Interviewer: The target is a DUF6973 domain-containing protein from Streptomyces, possibly just one domain of it. The binder is an 81-residue minibinder.

Target sequence: MLMIWEFKRIGGTRALEPTAGQALAYPVLLDPSYLTNYMTKSEAAYCAWNPIDCTYAWDSSKKALAQARSWYVDSTLYKGIGDAFRHCYWNGRMEIRLSTDDAYQFATRHESDSRGVDKEMDMRNNSIGRGIGRSKTGQSSATTKVRDACRSAQRQGKLWITRNGSLVRSSS

Starting binder: DDLIRQIAEFMIRGLAYLVSEQAKKRKGISEDKLERLLEFLEEKAELYLSDEFIKEIENMSTSEIRAEYRKYRDEALDILR

Predicted structure:
């Protein structure tokens, strides 16, 4: 539930505009649900304490999804090989940009609302992606190398997918 | 750039989220504190999205930006106290 407030202007033309700032603040900036539209509550709490790192995690997530859509058919983007690649690449990018602990925290909290085999699938692929990221950290073109290594891992059956309620290798 | 603006946006969204969650824990925040808190958040939103602030953080290290956020986060939490 949003508070219905009317902000008052305090000084100059643009520095503080309570009425215009109300339009600026409520639907976009000060709506607490904005974070939970895109992440779990556990993830949002971590994000709010670490917003700079959260920005890098969010950017990595967008780029991983875009790459998966470019390389994989839509039907595999949910619990299939495209989804396995996306989680691998997302985590590899976060490992390069963040500490291992922060990458682990963002990924694990992102999966906090998942259950059973689907959660285990994502957690395994996340962990594999961070391992790939560690192996490329500090190298030139590390992000591209992680991207390509995650695709190779998917093709070689080193990632996990769900099939008929069971975890299977990504080449099955 | 686009990433720098996203950092500023997440700083504001982070403050709003923290304040909302802490306010829920306290149950029955006074009208005065709530007004001060929204005024504070509005002021920081205006600051963080200004061209002047975006230009400043382009020249800041990640560590300096984190310190800036912690300062305002702690100020917001102090209003709740």
């Amino acid at each position: 539930m949003l508070m219905i407030w009317e902000f008052k202007r305090i000084g100059g033309t643009r520095a503080l505009e309570p009425t215009a700032g109300q339009a600026l603040a409520y639907p976009v900036l000060l709506d607490p649900s904005y974070l939970t539209n895109y992440m779990t509550k556990s993830e949002a709490a971590y994000c709010a304490w670490n917003p700079i790192d959260c920005t890098y995690a969010w950017d990595s997530s967008k780029k991983a999804l875009a790459q998966a859509r470019s390389w994989y058919v839509d039907s595999t983007l949910y619990k299939g090989i495209g989804d396995a690649f996306r989680h691998c690449y997302w985590n590899g990018r976060m490992e390069i940009r963040l500490s291992t602990d922060d990458a682990y925290q963002f990924a694990t909290r992102h999966e906090s609302d998942s259950r059973g085999v689907d959660k285990e699938m994502d957690m395994r692929n996340n962990s594999i992606g961070r391992g790939i990221g560690r192996s490329k950290t500090g190298q030139s073109s590390a992000t591209t190398k992680v991207r390509d290594a995650c695709r190779s891992a998917q093709r070689q059956g080193k990632l996990w997918i769900t099939r008929n309620g069971s975890l299977v290798r990504s080449s099955s | 750039d686009d990433l720098i603006r996203q950092i500023a946006e997440f700083m504001i969204r982070g403050l709003a989220y923290l304040v909302s969650e802490q306010a829920k824990k306290r149950k029955g925040i006074s009208e005065d504190k709530l007004e001060r808190l929204l005024e504070f958040l509005e002021e920081k939103a205006e600051l963080y999205l200004s061209d002047e602030f975006i230009k400043e953080i382009e020249n800041m290290s990640t560590s300096e930006i984190r310190a800036e956020y912690r300062k305002y986060r702690d100020e917001a939490l102090d209003i709740l106290r």

What is the site like?

Designer: It spans helices and neighbouring loops, with exposed hydrophobic side chains and some charged ones. Every structure and binding effect here is a computer prediction, not a measurement.

Interviewer: The first trial gives the binder Arg13Tyr, Leu18Phe, Glu46Thr and Arg73Tyr. What happens?

Designer: Predicted binding is reduced, so the start remains the current lead. Tyr13 adds a hydrogen bond to the backbone of target Pro32, but Phe18 loses Leu18's contact with target Ala48. Tyr73 meets target Trp49 as arginine does, and Thr46 only grazes the target. No single substitution can be blamed.

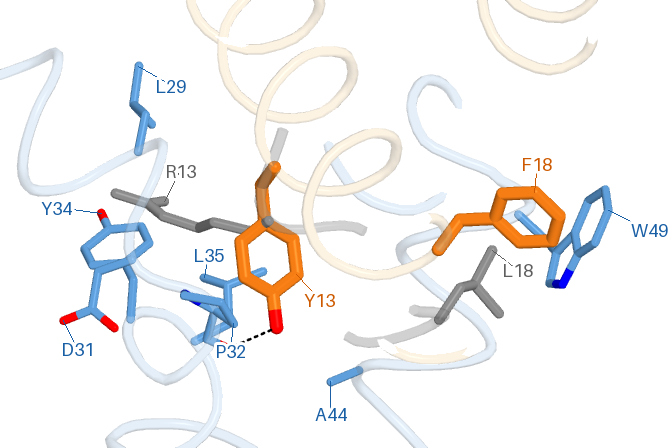
Arg13Tyr and Leu18Phe near target Pro32, Tyr34, Leu35 and Trp49, with old side chains gray, new ones orange and target residues blue. These views use one predicted model apiece and draw its polar contacts as dashes; some don't hold up in repeat predictions, and the text doesn't count them.

Interviewer: What about Gly14Tyr with Leu77Ile?

Designer: The pair ranks far worse, with no reliable binding arrangement. Gly14, in the binder's first helix, lies just against target Ala48, and Leu77 brushes target Trp49. A ring may not fit where glycine sits, though the pairing leaves that unproven.

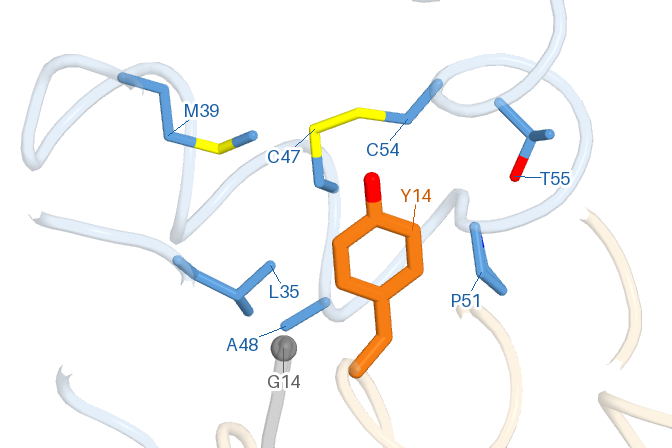
Gly14Tyr near target Leu35, Cys47, Ala48 and Pro51.

Interviewer: And Thr62Arg, in the fourth helix?

Designer: Predicted binding is improved, making this the current lead. Threonine hardly reaches target Ile52 and Tyr56. Arginine lies against both, forms a salt bridge with target Asp53 and hydrogen-bonds to the backbone of target Arg97. Its length and positive tip seem to suit this mixed hydrophobic and acidic patch.

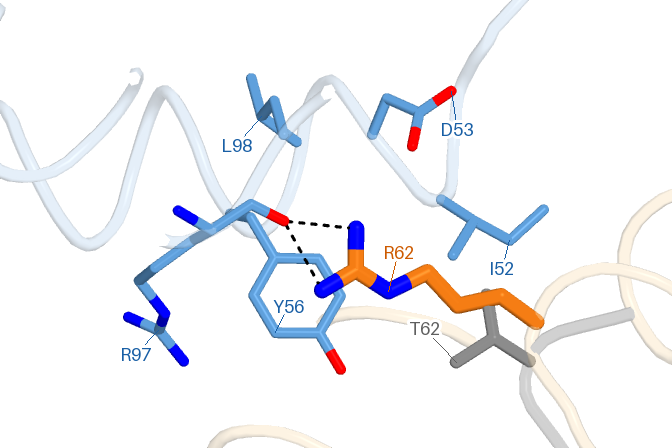
Thr62Arg with target Ile52, Asp53, Tyr56 and Arg97.

Interviewer: How do Leu3Pro, Arg13Tyr, Ala16Ser and Glu46Lys fare?

Designer: They rank worse and are dropped. Pro3 trades target Asp59 for Thr55, Tyr13 spreads onto target Leu30 and Asp31, Ser16 keeps target Leu30, and Lys46 finds no stable partner. The binder shifts, losing contacts with target Leu29, Pro32 and Leu35, which may outweigh the gains.

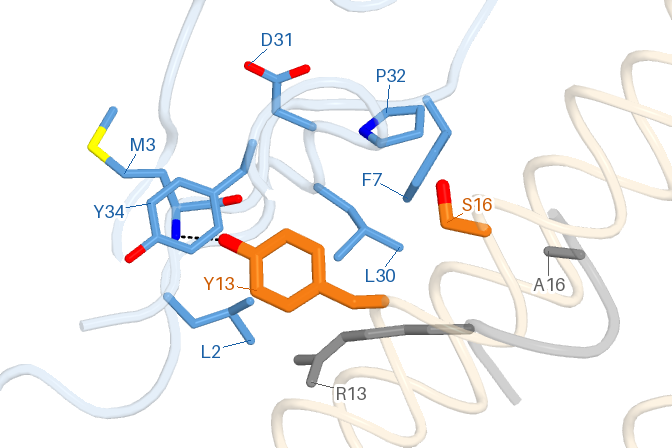
Arg13Tyr and Ala16Ser near target Leu30, Asp31, Pro32 and Tyr34.

Interviewer: What comes of Gln6Glu with Ala16Thr?

Designer: Predicted binding is improved, and both join the current lead. Glu6 rests on target Trp58, which glutamine only skims. Thr16 keeps alanine's contact with target Leu30 and adds Pro32. Closer packing plausibly helps, but either substitution could be responsible.

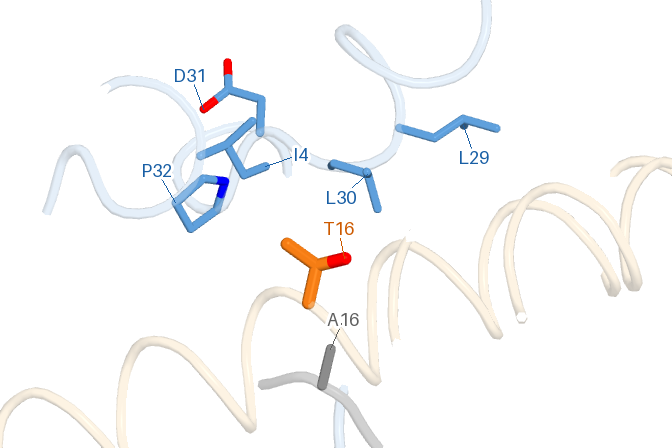
Ala16Thr beside target Leu30 and Pro32.

Interviewer: Suppose we combine Gly14Ile, Glu35Val, Leu38Phe and Arg62Leu.

Designer: That ranks far worse, and no dependable complex emerges. Leucine cannot supply Arg62's salt bridge, and isoleucine puts bulk near target Ala48. Phe38 enlarges a residue touching target Phe7, while binder Glu35 has no steady contact to lose. Lost charge and crowding are both suspects.

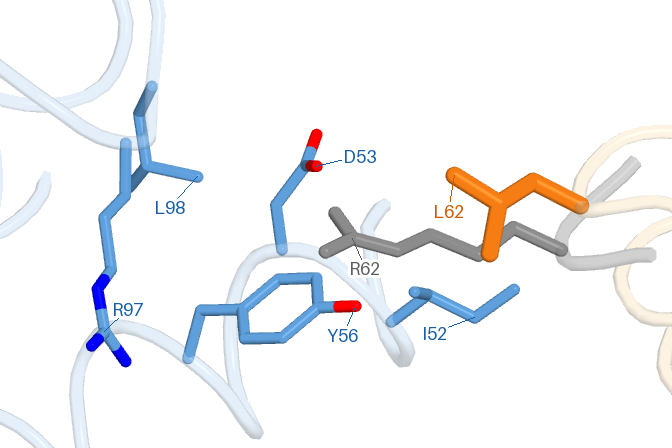
Arg62Leu near target Ile52, Asp53, Tyr56 and Arg97.

Interviewer: What does Arg13Glu do alone?

Designer: Predicted binding is essentially unchanged, so the current lead stays. Glutamate keeps target Tyr34 and Leu35 but gives up arginine's contact with target Leu29 and its hydrogen bond to the Val28 backbone. The position apparently tolerates a charge reversal.

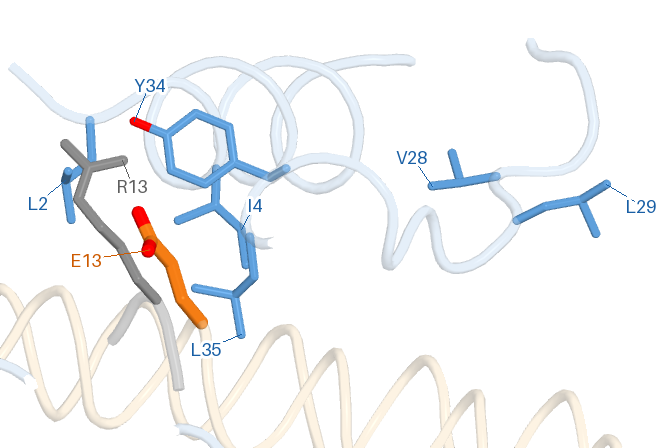
Arg13Glu near target Val28, Leu29, Tyr34 and Leu35.

Interviewer: And Arg13Glu together with Leu38Ile, Tyr48Leu and Leu77Phe?

Designer: This ranks better, and all four enter the current lead. Glu13 now hydrogen-bonds to the backbone of target Ser33, Tyr34 and Leu35, at a helix start, where a carboxylate is often at home. Ile38 moves from target Phe7 to Leu29, Phe77 newly reaches target Trp49, and binder Leu48 has no steady contact. Since Arg13Glu alone is neutral, the gain seems to need at least one companion.

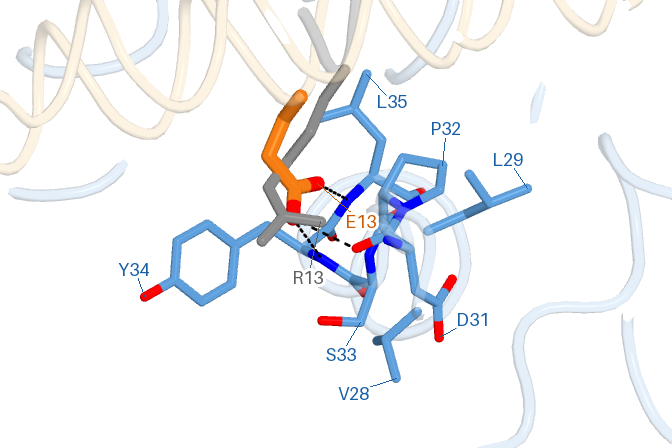
Arg13Glu with target Pro32, Ser33, Tyr34 and Leu35.

Interviewer: Where do Phe10His, Ile12Val, Gly14Leu and Glu42Lys take us?

Designer: To greatly reduced predicted binding. Phe10 lies among target Tyr34, Leu35, Cys47, Pro51, Cys54, Thr55 and Trp58. Histidine keeps only Thr55, with a hydrogen bond, and Trp58. Leu14 occupies part of phenylalanine's old patch, Val12 remains marginal, and Lys42 loses target Leu29. Disturbing this hydrophobic centre is a likely cause, though not an isolated one.

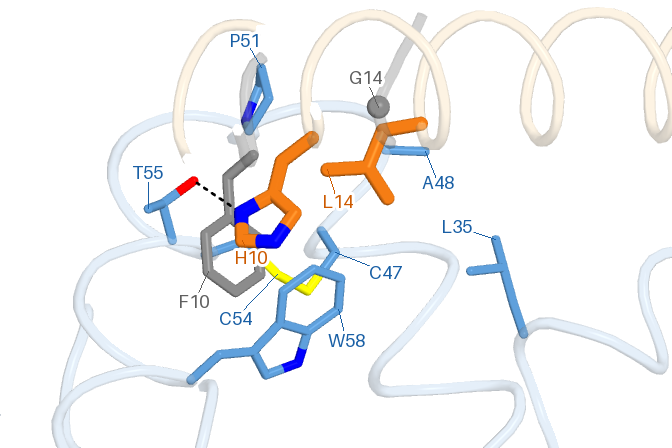
Phe10His and Gly14Leu among target Cys47, Pro51, Cys54, Thr55 and Trp58.

Interviewer: How about Asp1Trp, at the binder's tip?

Designer: It ranks worse. Aspartate has no lasting contact, whereas tryptophan settles on target Tyr56, and binder Asp2 gains polar contacts. But the binder shifts, and its Arg62 loses target Ile52 and the hydrogen bond to the Arg97 backbone. The new contacts may come at the expense of better ones.

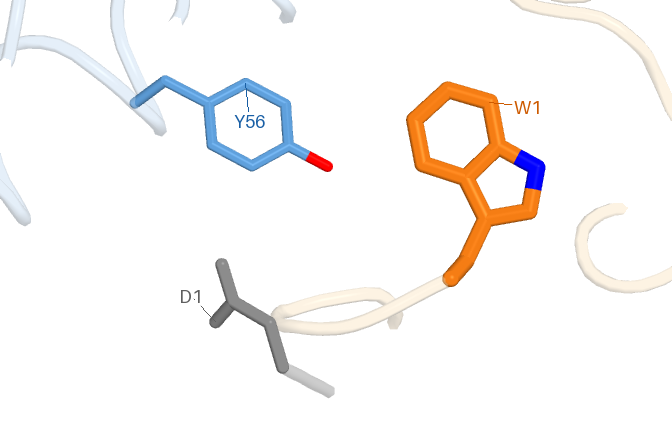
Asp1Trp beside target Tyr56, with the old binder laid onto the new pose.

Interviewer: What follows from Phe10His with Tyr69Leu?

Designer: Predicted binding falls sharply. His10 hydrogen-bonds to target Thr55 and touches Pro51, but abandons the rest of phenylalanine's patch. Leu69 contacts target Trp49 and Pro51, yet lacks the hydroxyl with which tyrosine can bond to the backbone of target Ala48. Either loss could matter.

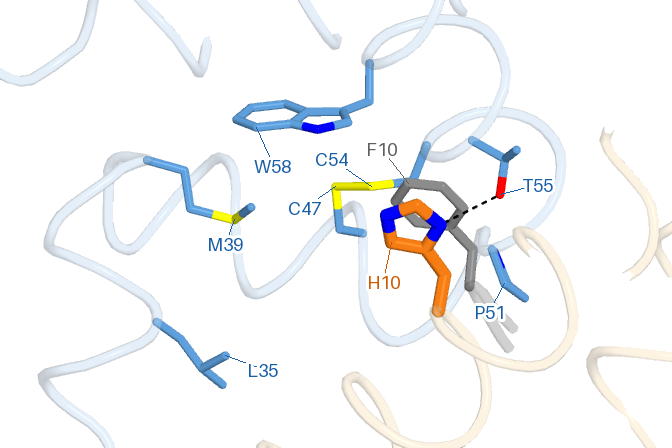
Phe10His near target Leu35, Pro51, Thr55 and Trp58.

Interviewer: And Glu9Tyr with Thr16Ile?

Designer: They rank about level with the current lead and are not kept. Tyr9 leans on target Tyr34, which glutamate scarcely meets. Ile16 loses threonine's contacts with target Leu30 and Pro32, only brushing Leu29. The gain and loss may cancel.

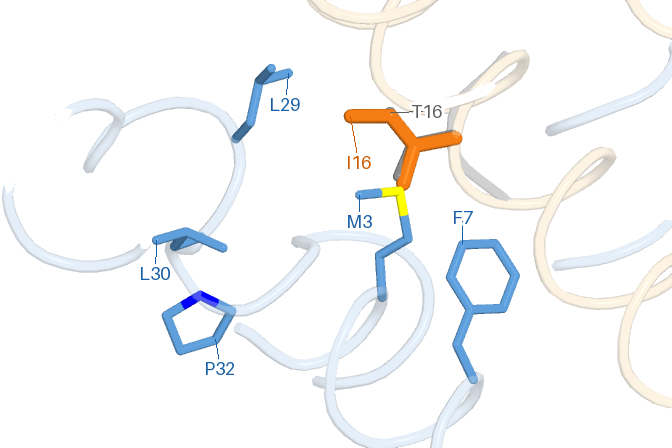
Thr16Ile near target Leu29, Leu30 and Pro32.

Interviewer: What is the effect of Glu42Arg, in the second helix?

Designer: Predicted binding is about the same, and glutamate stays. Glu42 rests against target Leu29, while arginine merely grazes target Tyr26. That contact appears dispensable.

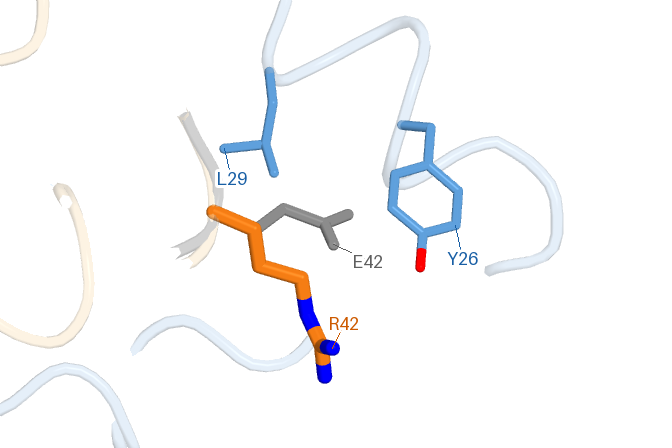
Glu42Arg near target Tyr26 and Leu29, with the old binder laid onto the new pose.

Interviewer: How does Tyr69Arg turn out?

Designer: It ranks far worse, leaving no trustworthy pose. Tyr69 sits on target Pro51 and hydrogen-bonds to the backbone of target Ala48. A flexible, charged arginine probably cannot replace that rigid ring and hydroxyl. Here the loss belongs to one substitution.

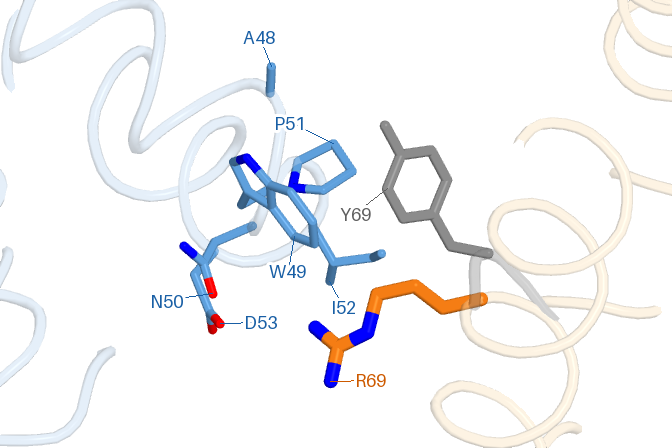
Tyr69Arg near target Ala48, Trp49 and Pro51, with the variant laid onto the earlier design's pose.

Interviewer: What about Glu13Lys?

Designer: Predicted binding is effectively unchanged, so Glu13 remains. Lysine loses glutamate's backbone hydrogen bonds but keeps target Tyr34 and Leu35, hydrogen-bonds to Tyr34 and reaches Leu29. Arginine, glutamate and lysine all pack against that Tyr34 and Leu35 pair, suggesting packing matters more here than charge.

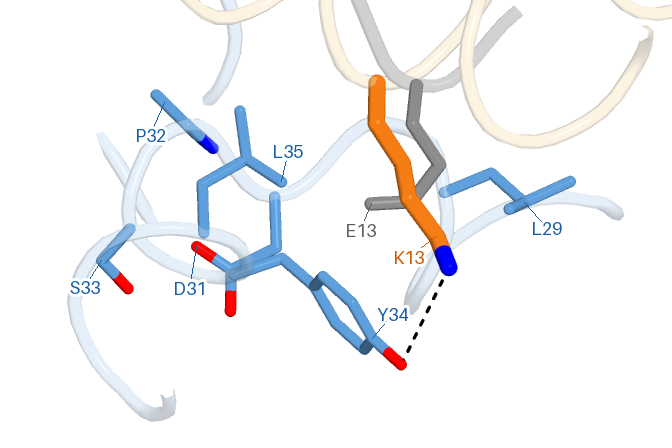
Glu13Lys near target Leu29, Ser33, Tyr34 and Leu35.

Interviewer: Which design is best overall?

Designer: The current lead, carrying Gln6Glu, Arg13Glu, Ala16Thr, Leu38Ile, Tyr48Leu, Thr62Arg and Leu77Phe. It ranks far better than the start, with a confidently predicted interface.

Final binder: DDLIREIAEFMIEGLTYLVSEQAKKRKGISEDKLERLIEFLEEKAELLLSDEFIKEIENMSRSEIRAEYRKYRDEAFDILR

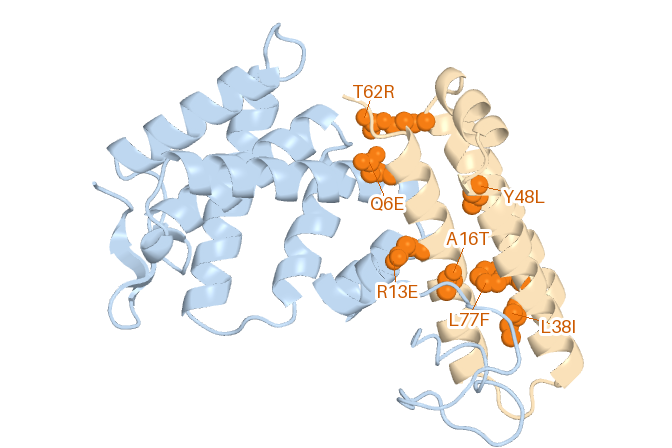
The final complex, target pale blue and binder pale orange, with side chains that differ from the start as orange spheres.

Interviewer: So what does this target want from a binder?

Designer: The predictions favor a hydrophobic centre with well-placed polar anchors. Binder Phe10 covers the patch around target Leu35, Pro51 and Trp58, and binder Tyr17 spans target Pro32 to Ala48, though it is never varied. The clearest evidence supports tyrosine at 69, for its ring and hydroxyl, and arginine at 62, beside binder Arg66 at target Asp53.

Position 13 accepts long side chains of either charge. Glu6, Thr16, Ile38 and Phe77 add packing in improved designs, but only in combinations.

The predictions disfavor arginine at 69 and tryptophan at 1. They also argue against tyrosine at 13, histidine at 10 and bulk in place of Gly14, although each appears only alongside other substitutions.